Side-chain substitutions in a minibinder against a Comamonas DUF3168 protein

The surface that the binder covered centred on a helix near the target's amino terminus, where small side chains alternated with hydrophobic and charged ones. It extended onto neighbouring loops, part of another helix and a short stretch of strand. The target was a DUF3168 domain-containing protein from Comamonas, and the sequence used may be a single domain of it.

Target sequence: MTLSQIKALLESKLIAMPGVLPTAFENVPFKPPDGPYQACYHLVNSPVDLGIEGTLTEERGILQITLRYPEGKGRQVTDAMADQIKQHFKAAQIIPGPGFRIELNKTPSVSSGMPDEGRWTVPVSISWEAYPT

The 77-residue minibinder met this surface with its first two helices and the loop between them.

Starting binder sequence: HLSEEEKEKIKEENYELFKEAVERVLDFMKEKGYSEDDETFQAALALAVINVIHHKNPGVPDELAEIIADEVLKEIQ

Predicted starting complex, target first:
Amino acid sequence: MTLSQIKALLESKLIAMPGVLPTAFENVPFKPPDGPYQACYHLVNSPVDLGIEGTLTEERGILQITLRYPEGKGRQVTDAMADQIKQHFKAAQIIPGPGFRIELNKTPSVSSGMPDEGRWTVPVSISWEAYPT
Amino acid sequence: HLSEEEKEKIKEENYELFKEAVERVLDFMKEKGYSEDDETFQAALALAVINVIHHKNPGVPDELAEIIADEVLKEIQ
């Protein structure tokens, strides 16, 4: 398994979500629309070696989705979208890959919203762990 | 456990949703210019179908959802 494979599957799962917002991906040209959009990026943790005497490495990280709504519309619209993302990435899911699996073992967390560059921004963090199979 | 009749019902009732989800992932992968191997590409397509299965039929076990997704992808040309 590679980080490139893991990231591709996580991004593909996001894009498959019904009602997914226009999404800015890392180092990809993106023209923000006037309406809502989101940014998607990856925070990859240090690998964790598994087993005694053996080398079975897992990868861990966070798929970070930051909602960016027009400011001044209150919090309910971002609460609703955050809830949809939480449901789509809810805990106890397995994403199968070639020779590995991605586990979503935690409920996604939603951080406090804040204004940024004329937008109401709300971070949604999705923890994942990947294991060789 | 689902019977063969129940599996066919899931495939038929959700066929258009499967096609829409698969097409969206295909378009995304092409737009991003992903150079992933064929196995990763197929896993992403299967995941799109599995997500629809679990949304419409949340009781379907993961292993069975994977089997159904493989069958659906063979039918989507």
């Amino acid at each position: 398994m590679t980080l490139s494979q893991i990231k591709a599957l996580l991004e593909s799962k996001l894009i498959a979500m019904p009602g997914v917002l226009p999404t800015a991906f890392e180092n990809v040209p993106f023209k923000p629309p006037d309406g809502p959009y989101q940014a998607c990026y990856h925070l990859v943790n240090s690998p964790v070696d598994l087993g005694i005497e053996g080398t079975l490495t897992e990868e861990r990280g966070i798929l970070q989705i930051t909602l960016r709504y027009p400011e001044g519309k209150g919090r309910q619209v971002t609460d609703a979208m955050a809830d949809q993302i939480k449901q789509h990435f809810k805990a106890a899911q397995i994403i199968p890959g070639p020779g590995f699996r991605i586990e979503l073992n935690k409920t996604p967390s939603v951080s406090s919203g804040m204004p940024d560059e004329g937008r109401w921004t709300v971070p949604v963090s999705i923890s994942w762990e990947a294991y060789p199979t | 456990h689902l019977s063969e009749e129940e599996k066919e019902k899931i495939k038929e009732e959700n066929y258009e949703l499967f096609k829409e989800a698969v097409e969206r992932v295909l378009d995304f992968m092409k737009e991003k210019g992903y150079s992933e191997d064929d196995e990763t590409f197929q896993a992403a397509l299967a995941l799109a179908v599995i997500n629809v299965i679990h949304h419409k039929n949340p009781g379907v076990p993961d292993e069975l959802a994977e089997i159904i997704a493989d069958e659906v992808l063979k039918e989507i040309q």

All structures and all changes in binding described here came from computation, not from experiment. Each variant was built on and compared with the template, meaning the best design up to that point.

The first variant combined Y34F in the binder's loop with T40R in its second helix, and it ranked far worse than the starting design. Tyr34 had rested against target Ala8 and hydrogen-bonded to target Glu11, while Thr40 had hydrogen-bonded to target Gln5. The variant could not be placed reliably on the target. Either the missing hydroxyl or the long, charged arginine may have been responsible.

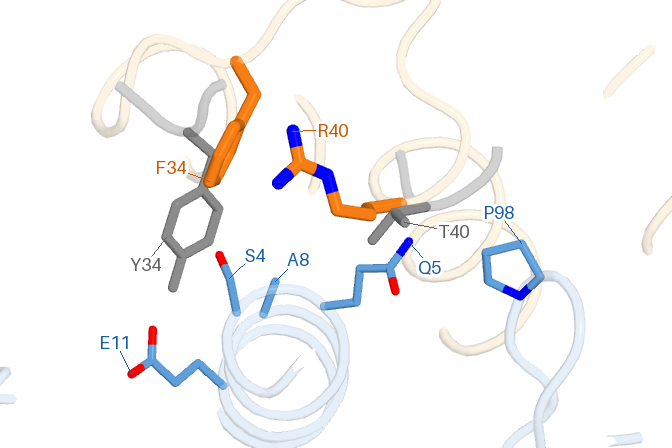
Y34F and T40R, laid onto the earlier design's pose, with old side chains in gray, new ones in orange and target Ser4, Gln5, Ala8, Glu11 and Pro98 in blue. Dashes in these pictures mark polar contacts in a single prediction; the text goes by what most predictions agree on, which may be fewer bonds.

A44F, in the second helix, underperformed the template in silico by a wide margin. Ala44 had only grazed target Leu9 and Ser12, and with phenylalanine no dependable binding mode emerged. There was probably too little room between the helices for a ring.

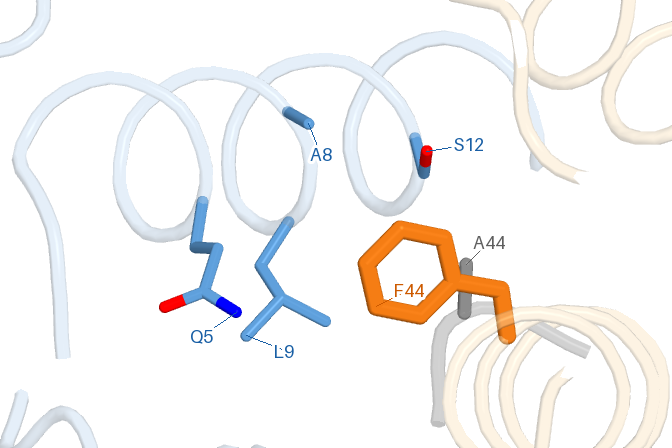
A44F beside target Gln5, Ala8, Leu9 and Ser12.

Two loop substitutions, Y34W and D37M, together ranked far worse. They removed the side chains that had hydrogen-bonded to target Glu11 and Gln5, respectively. The resulting complex was too uncertain to interpret, so the cost of losing polar contacts could not be separated from that of adding bulk.

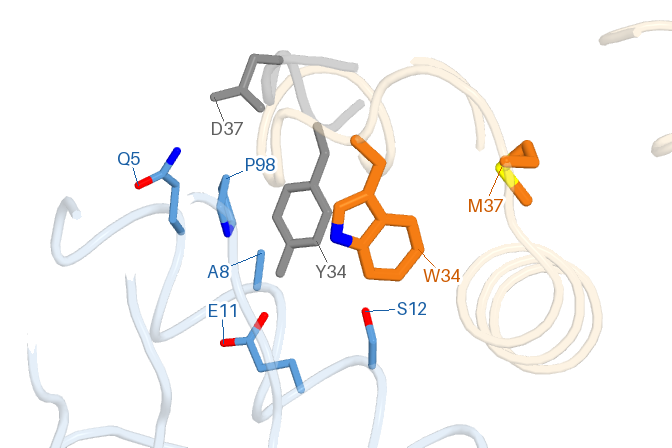
Y34W and D37M with target Gln5, Ala8, Glu11, Ser12 and Pro98.

Pairing F28W in the first helix with A44L in the second also gave a far worse ranking. Phe28 had lain against target Glu11, Ser12, Ile15 and Phe25. Both replacements were larger and faced the same target helix, which suggested crowding, although there was no trustworthy pose to confirm it.

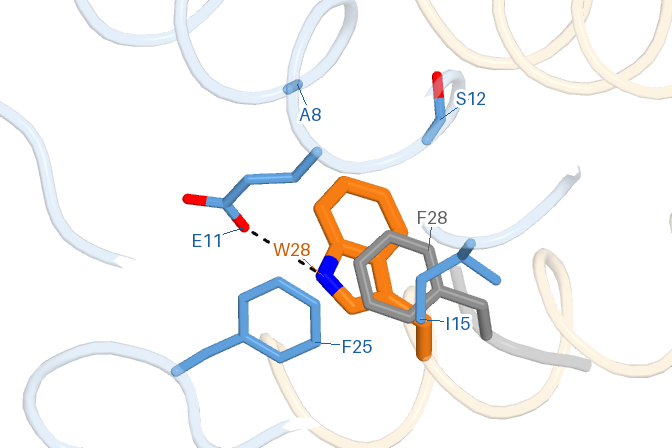
F28W among target Ala8, Glu11, Ser12, Ile15 and Phe25.

With A44V alone, the design ranked about level with the template, which was retained. Valine made fuller contact with target Leu9 than alanine had, and binder Leu47 reached Leu9 as well. The position apparently tolerated a small branched side chain without profiting from it.

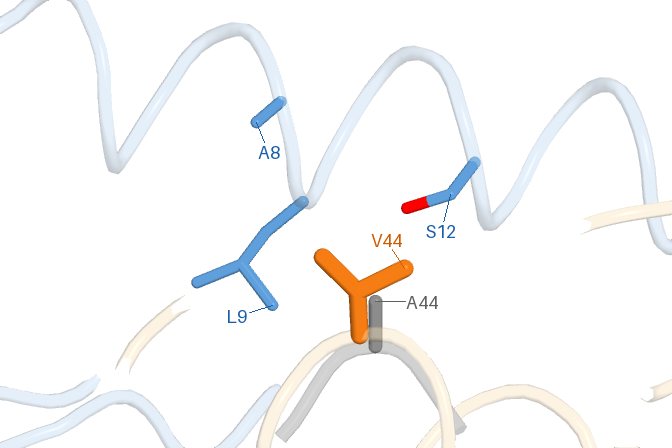
A44V next to target Ala8, Leu9 and Ser12.

The variant carrying F28R and M29R, both in the first helix, underperformed in silico. Arg28 stayed against target Ile15 and Phe25 and formed a salt bridge with Glu11. However, binder Lys32 lost its own bridge to Glu11 and its contact with Phe25, and binder Tyr34 switched its hydrogen bond from Glu11 to target Ser12. Met29 had brushed Ser12, whereas Arg29 found no lasting partner. The new salt bridge seemed to displace existing interactions.

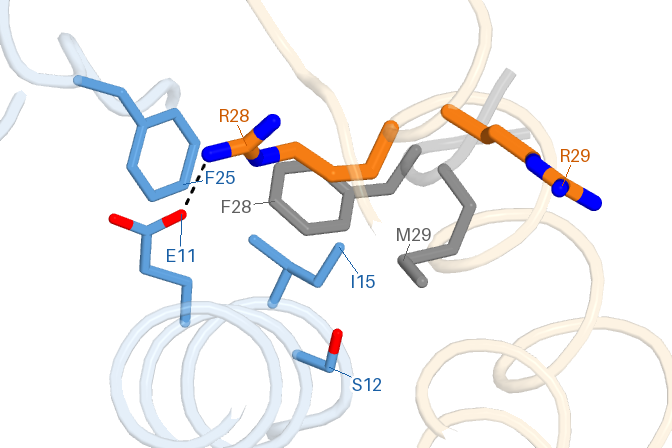
F28R and M29R with target Glu11, Ser12, Ile15 and Phe25.

R24F in the first helix, made together with E39F in the second, ranked far worse. Arg24 had hydrogen-bonded to the backbone of target Ile15 and Ala16, and Glu39 had leaned on target Pro98. Phenylalanine's side chain cannot make such hydrogen bonds, but the variant's placement was uncertain and neither substitution could be singled out.

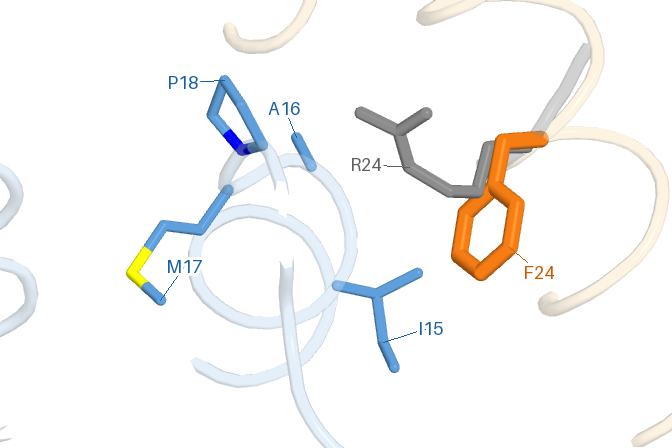
R24F, laid onto the earlier design's pose, near target Ile15, Ala16, Met17 and Pro18.

F28L, in the first helix, far outperformed the starting design in silico and became the template. Leucine kept the contacts with target Glu11, Ile15 and Phe25 and gave up the one with Ser12. Along the same binder helix, Ala21 now met target Ala16, Arg24 met target Val20, and Val25 met target Ser12. A smaller hydrophobic side chain plausibly let the whole helix settle closer, without competing for Glu11 as arginine appeared to do.

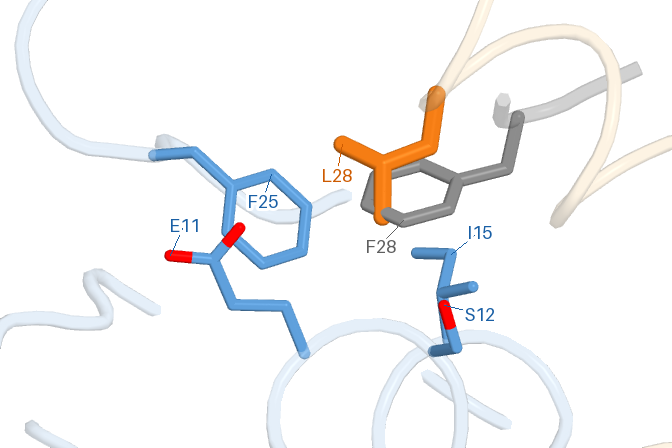
F28L facing target Glu11, Ser12, Ile15 and Phe25.

H55I, in the second helix, ranked worse than this Leu28 template. Histidine and isoleucine both touched target Pro18, so the contacts did not explain the difference.

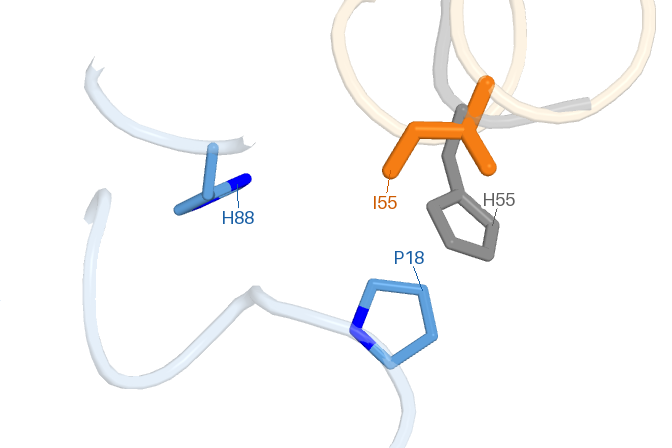
H55I beside target Pro18 and His88.

Introducing V25Y into the first helix made the design rank far worse. Tyrosine kept valine's contact with target Ser12 and added Ile15. Binder Leu47 reached target Leu9, and the backbone of binder Ala44 gained a hydrogen bond to Ser12. Meanwhile, binder Arg24 lost a hydrogen bond to the backbone of target Met17, and Leu28 parted from target Glu11. The large ring may have shifted how the helices sat.

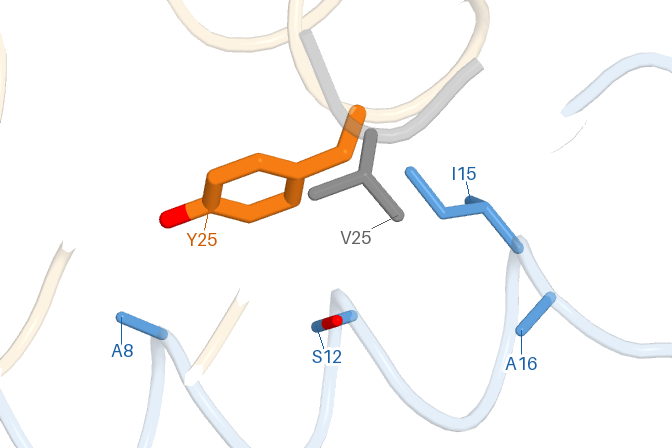
V25Y with target Ala8, Ser12, Ile15 and Ala16.

A43L, in the second helix, ranked better and was carried forward. Alanine had scarcely reached target Leu9 and Pro96, whereas leucine lay along target Pro96, Gly97 and Pro98. Proline rings and the exposed backbone at glycine offer a surface suited to an aliphatic side chain, and leucine probably filled space that alanine had left open.

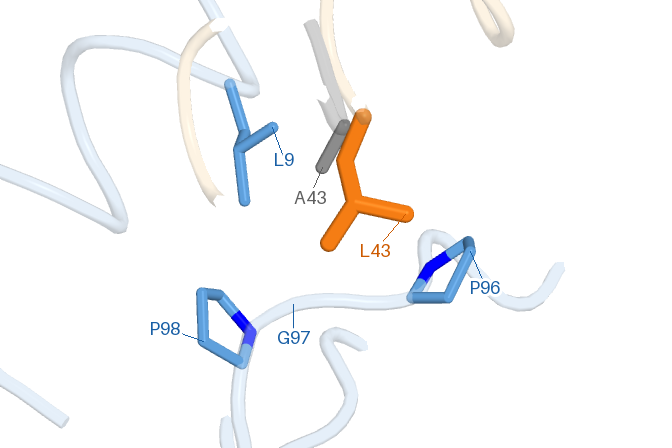
A43L alongside target Leu9, Pro96, Gly97 and Pro98.

The next variant joined R24K in the first helix to N51T in the second and outperformed the template in silico, so both substitutions were kept. Arg24 had hydrogen-bonded to the backbone of target Ile15 and Met17 and touched Val20, while Lys24 simply rested against Ile15. Thr51 gave up asparagine's hydrogen bond to target Lys13, stayed against His88 and added Ala16. Binder Leu47 also gained contact with target Leu9. Closer nonpolar packing may have outweighed the lost hydrogen bonds, though neither substitution was tested alone.

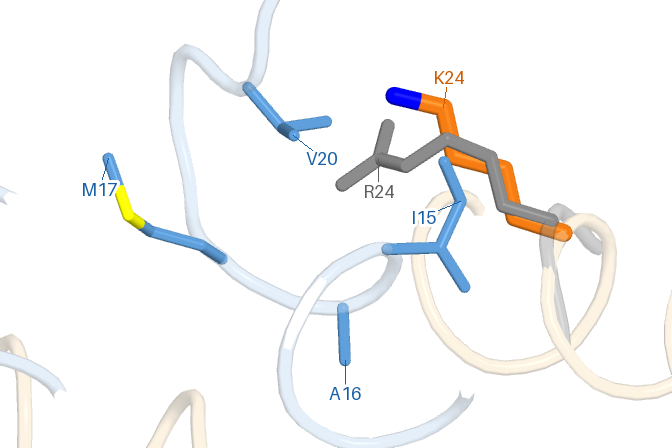
R24K near target Ile15, Ala16, Met17 and Val20.

T40D, in the second helix, heavily underperformed the updated template in silico. Aspartate preserved the hydrogen bond to target Gln5 but lost threonine's contact with Leu9. The binder backbone at Ala44 and Ala48 gained hydrogen bonds to target Ser12, yet binder Leu28, Lys32 and Tyr34 lost contacts with target Glu11, Ala8 and the Ser4 backbone, respectively. A charge was likely a poor replacement for threonine's methyl group beside a leucine.

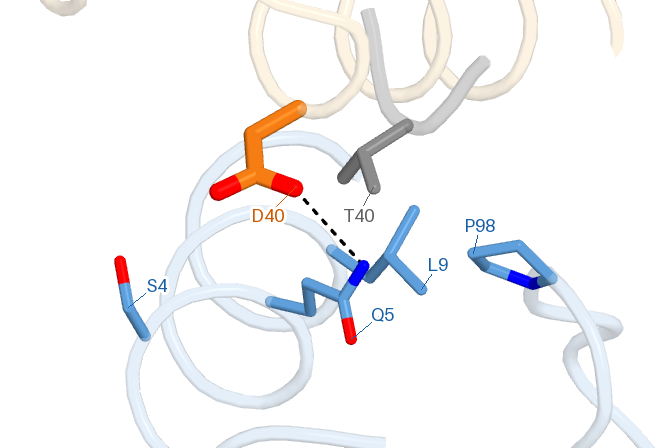
T40D with target Ser4, Gln5, Leu9 and Pro98.

E31A, in the first helix, left the ranking essentially unchanged and was not adopted. Glu31 had only skimmed target Val28, and alanine made no persistent contact, as might be expected at the rim of an interface.

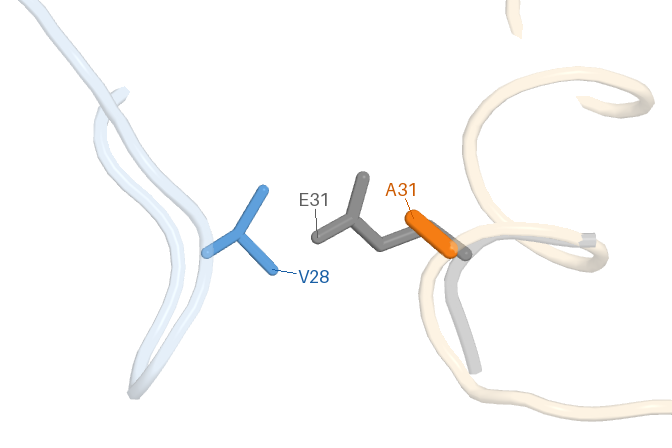
E31A opposite target Val28.

With A21L, in the first helix, the design ranked far worse. Leucine added target Ile15 to alanine's contact with Ala16, and the backbone of binder Ala44 hydrogen-bonded to target Ser12. However, binder Val25 left Ser12, Lys32 left target Ala8, and Tyr34 lost its hydrogen bond to the backbone of target Gln5. Losses so far from the substitution suggested that its bulk had tilted the helix.

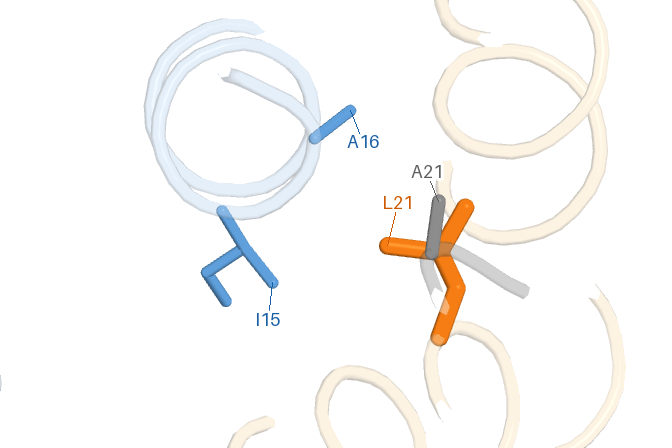
A21L next to target Ile15 and Ala16.

E31Y ranked about the same as the template and did not replace it. Tyrosine lay against target Val28, which glutamate had hardly reached, but this peripheral contact brought no evident gain in predicted binding.

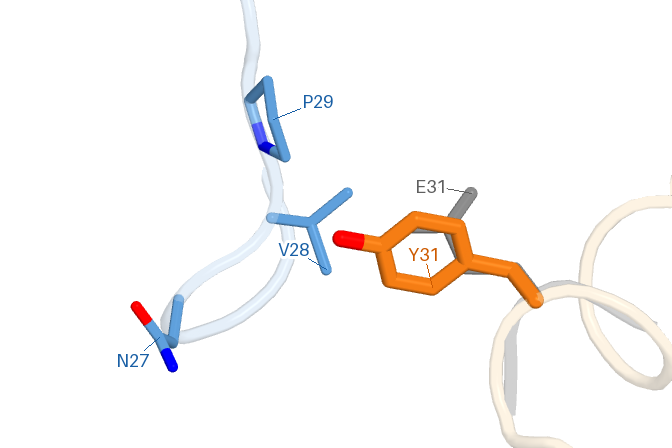
E31Y near target Asn27, Val28 and Pro29.

The best design overall carried R24K, F28L, A43L and N51T. It ranked far better than the starting design, and its interface was predicted with confidence.

Final binder sequence: HLSEEEKEKIKEENYELFKEAVEKVLDLMKEKGYSEDDETFQLALALAVITVIHHKNPGVPDELAEIIADEVLKEIQ

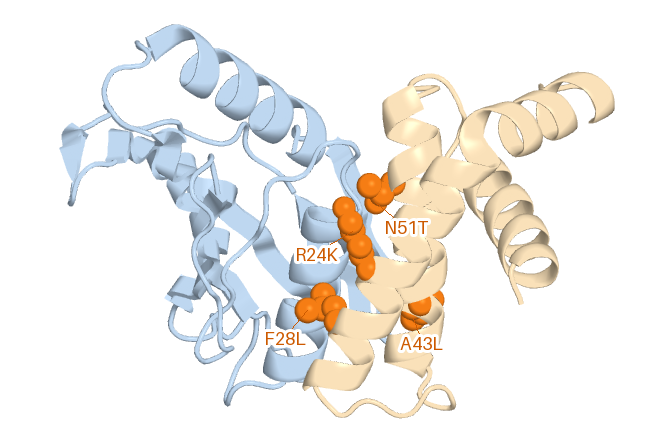
The whole final complex, with the target in pale blue, the binder in pale orange and the side chains changed by R24K, F28L, A43L and N51T as orange spheres.

The predictions favored compact side chains facing the target's amino-terminal helix. On the binder's first helix, that meant Ala21 against target Ala16, Val25 against target Ser12 and, above all, Leu28 against target Glu11 and Phe25. On the second helix, they favored leucine at position 43 over target Gly97 and Pro98, and histidine over isoleucine at position 55 beside target Pro18. Binder Leu47, which was never varied, covered target Leu9, Lys13 and Ile95, and Lys24 and Thr51 were favored as a pair. The polar anchors in the best model were binder Lys32 with target Glu11, Tyr34 with target Ser4 and the Gln5 backbone, and Thr40 with target Gln5.

The predictions disfavored bulky side chains at binder positions 21, 25 and 44 and a negative charge at position 40. Replacing Tyr34, or putting tryptophan or arginine at position 28, also fared poorly, though these were tested only in double substitutions. Position 31 was indifferent to the replacements tried. Overall, an added contact was favored where there seemed to be space for it, and seldom when it came at the expense of contacts elsewhere along the helices.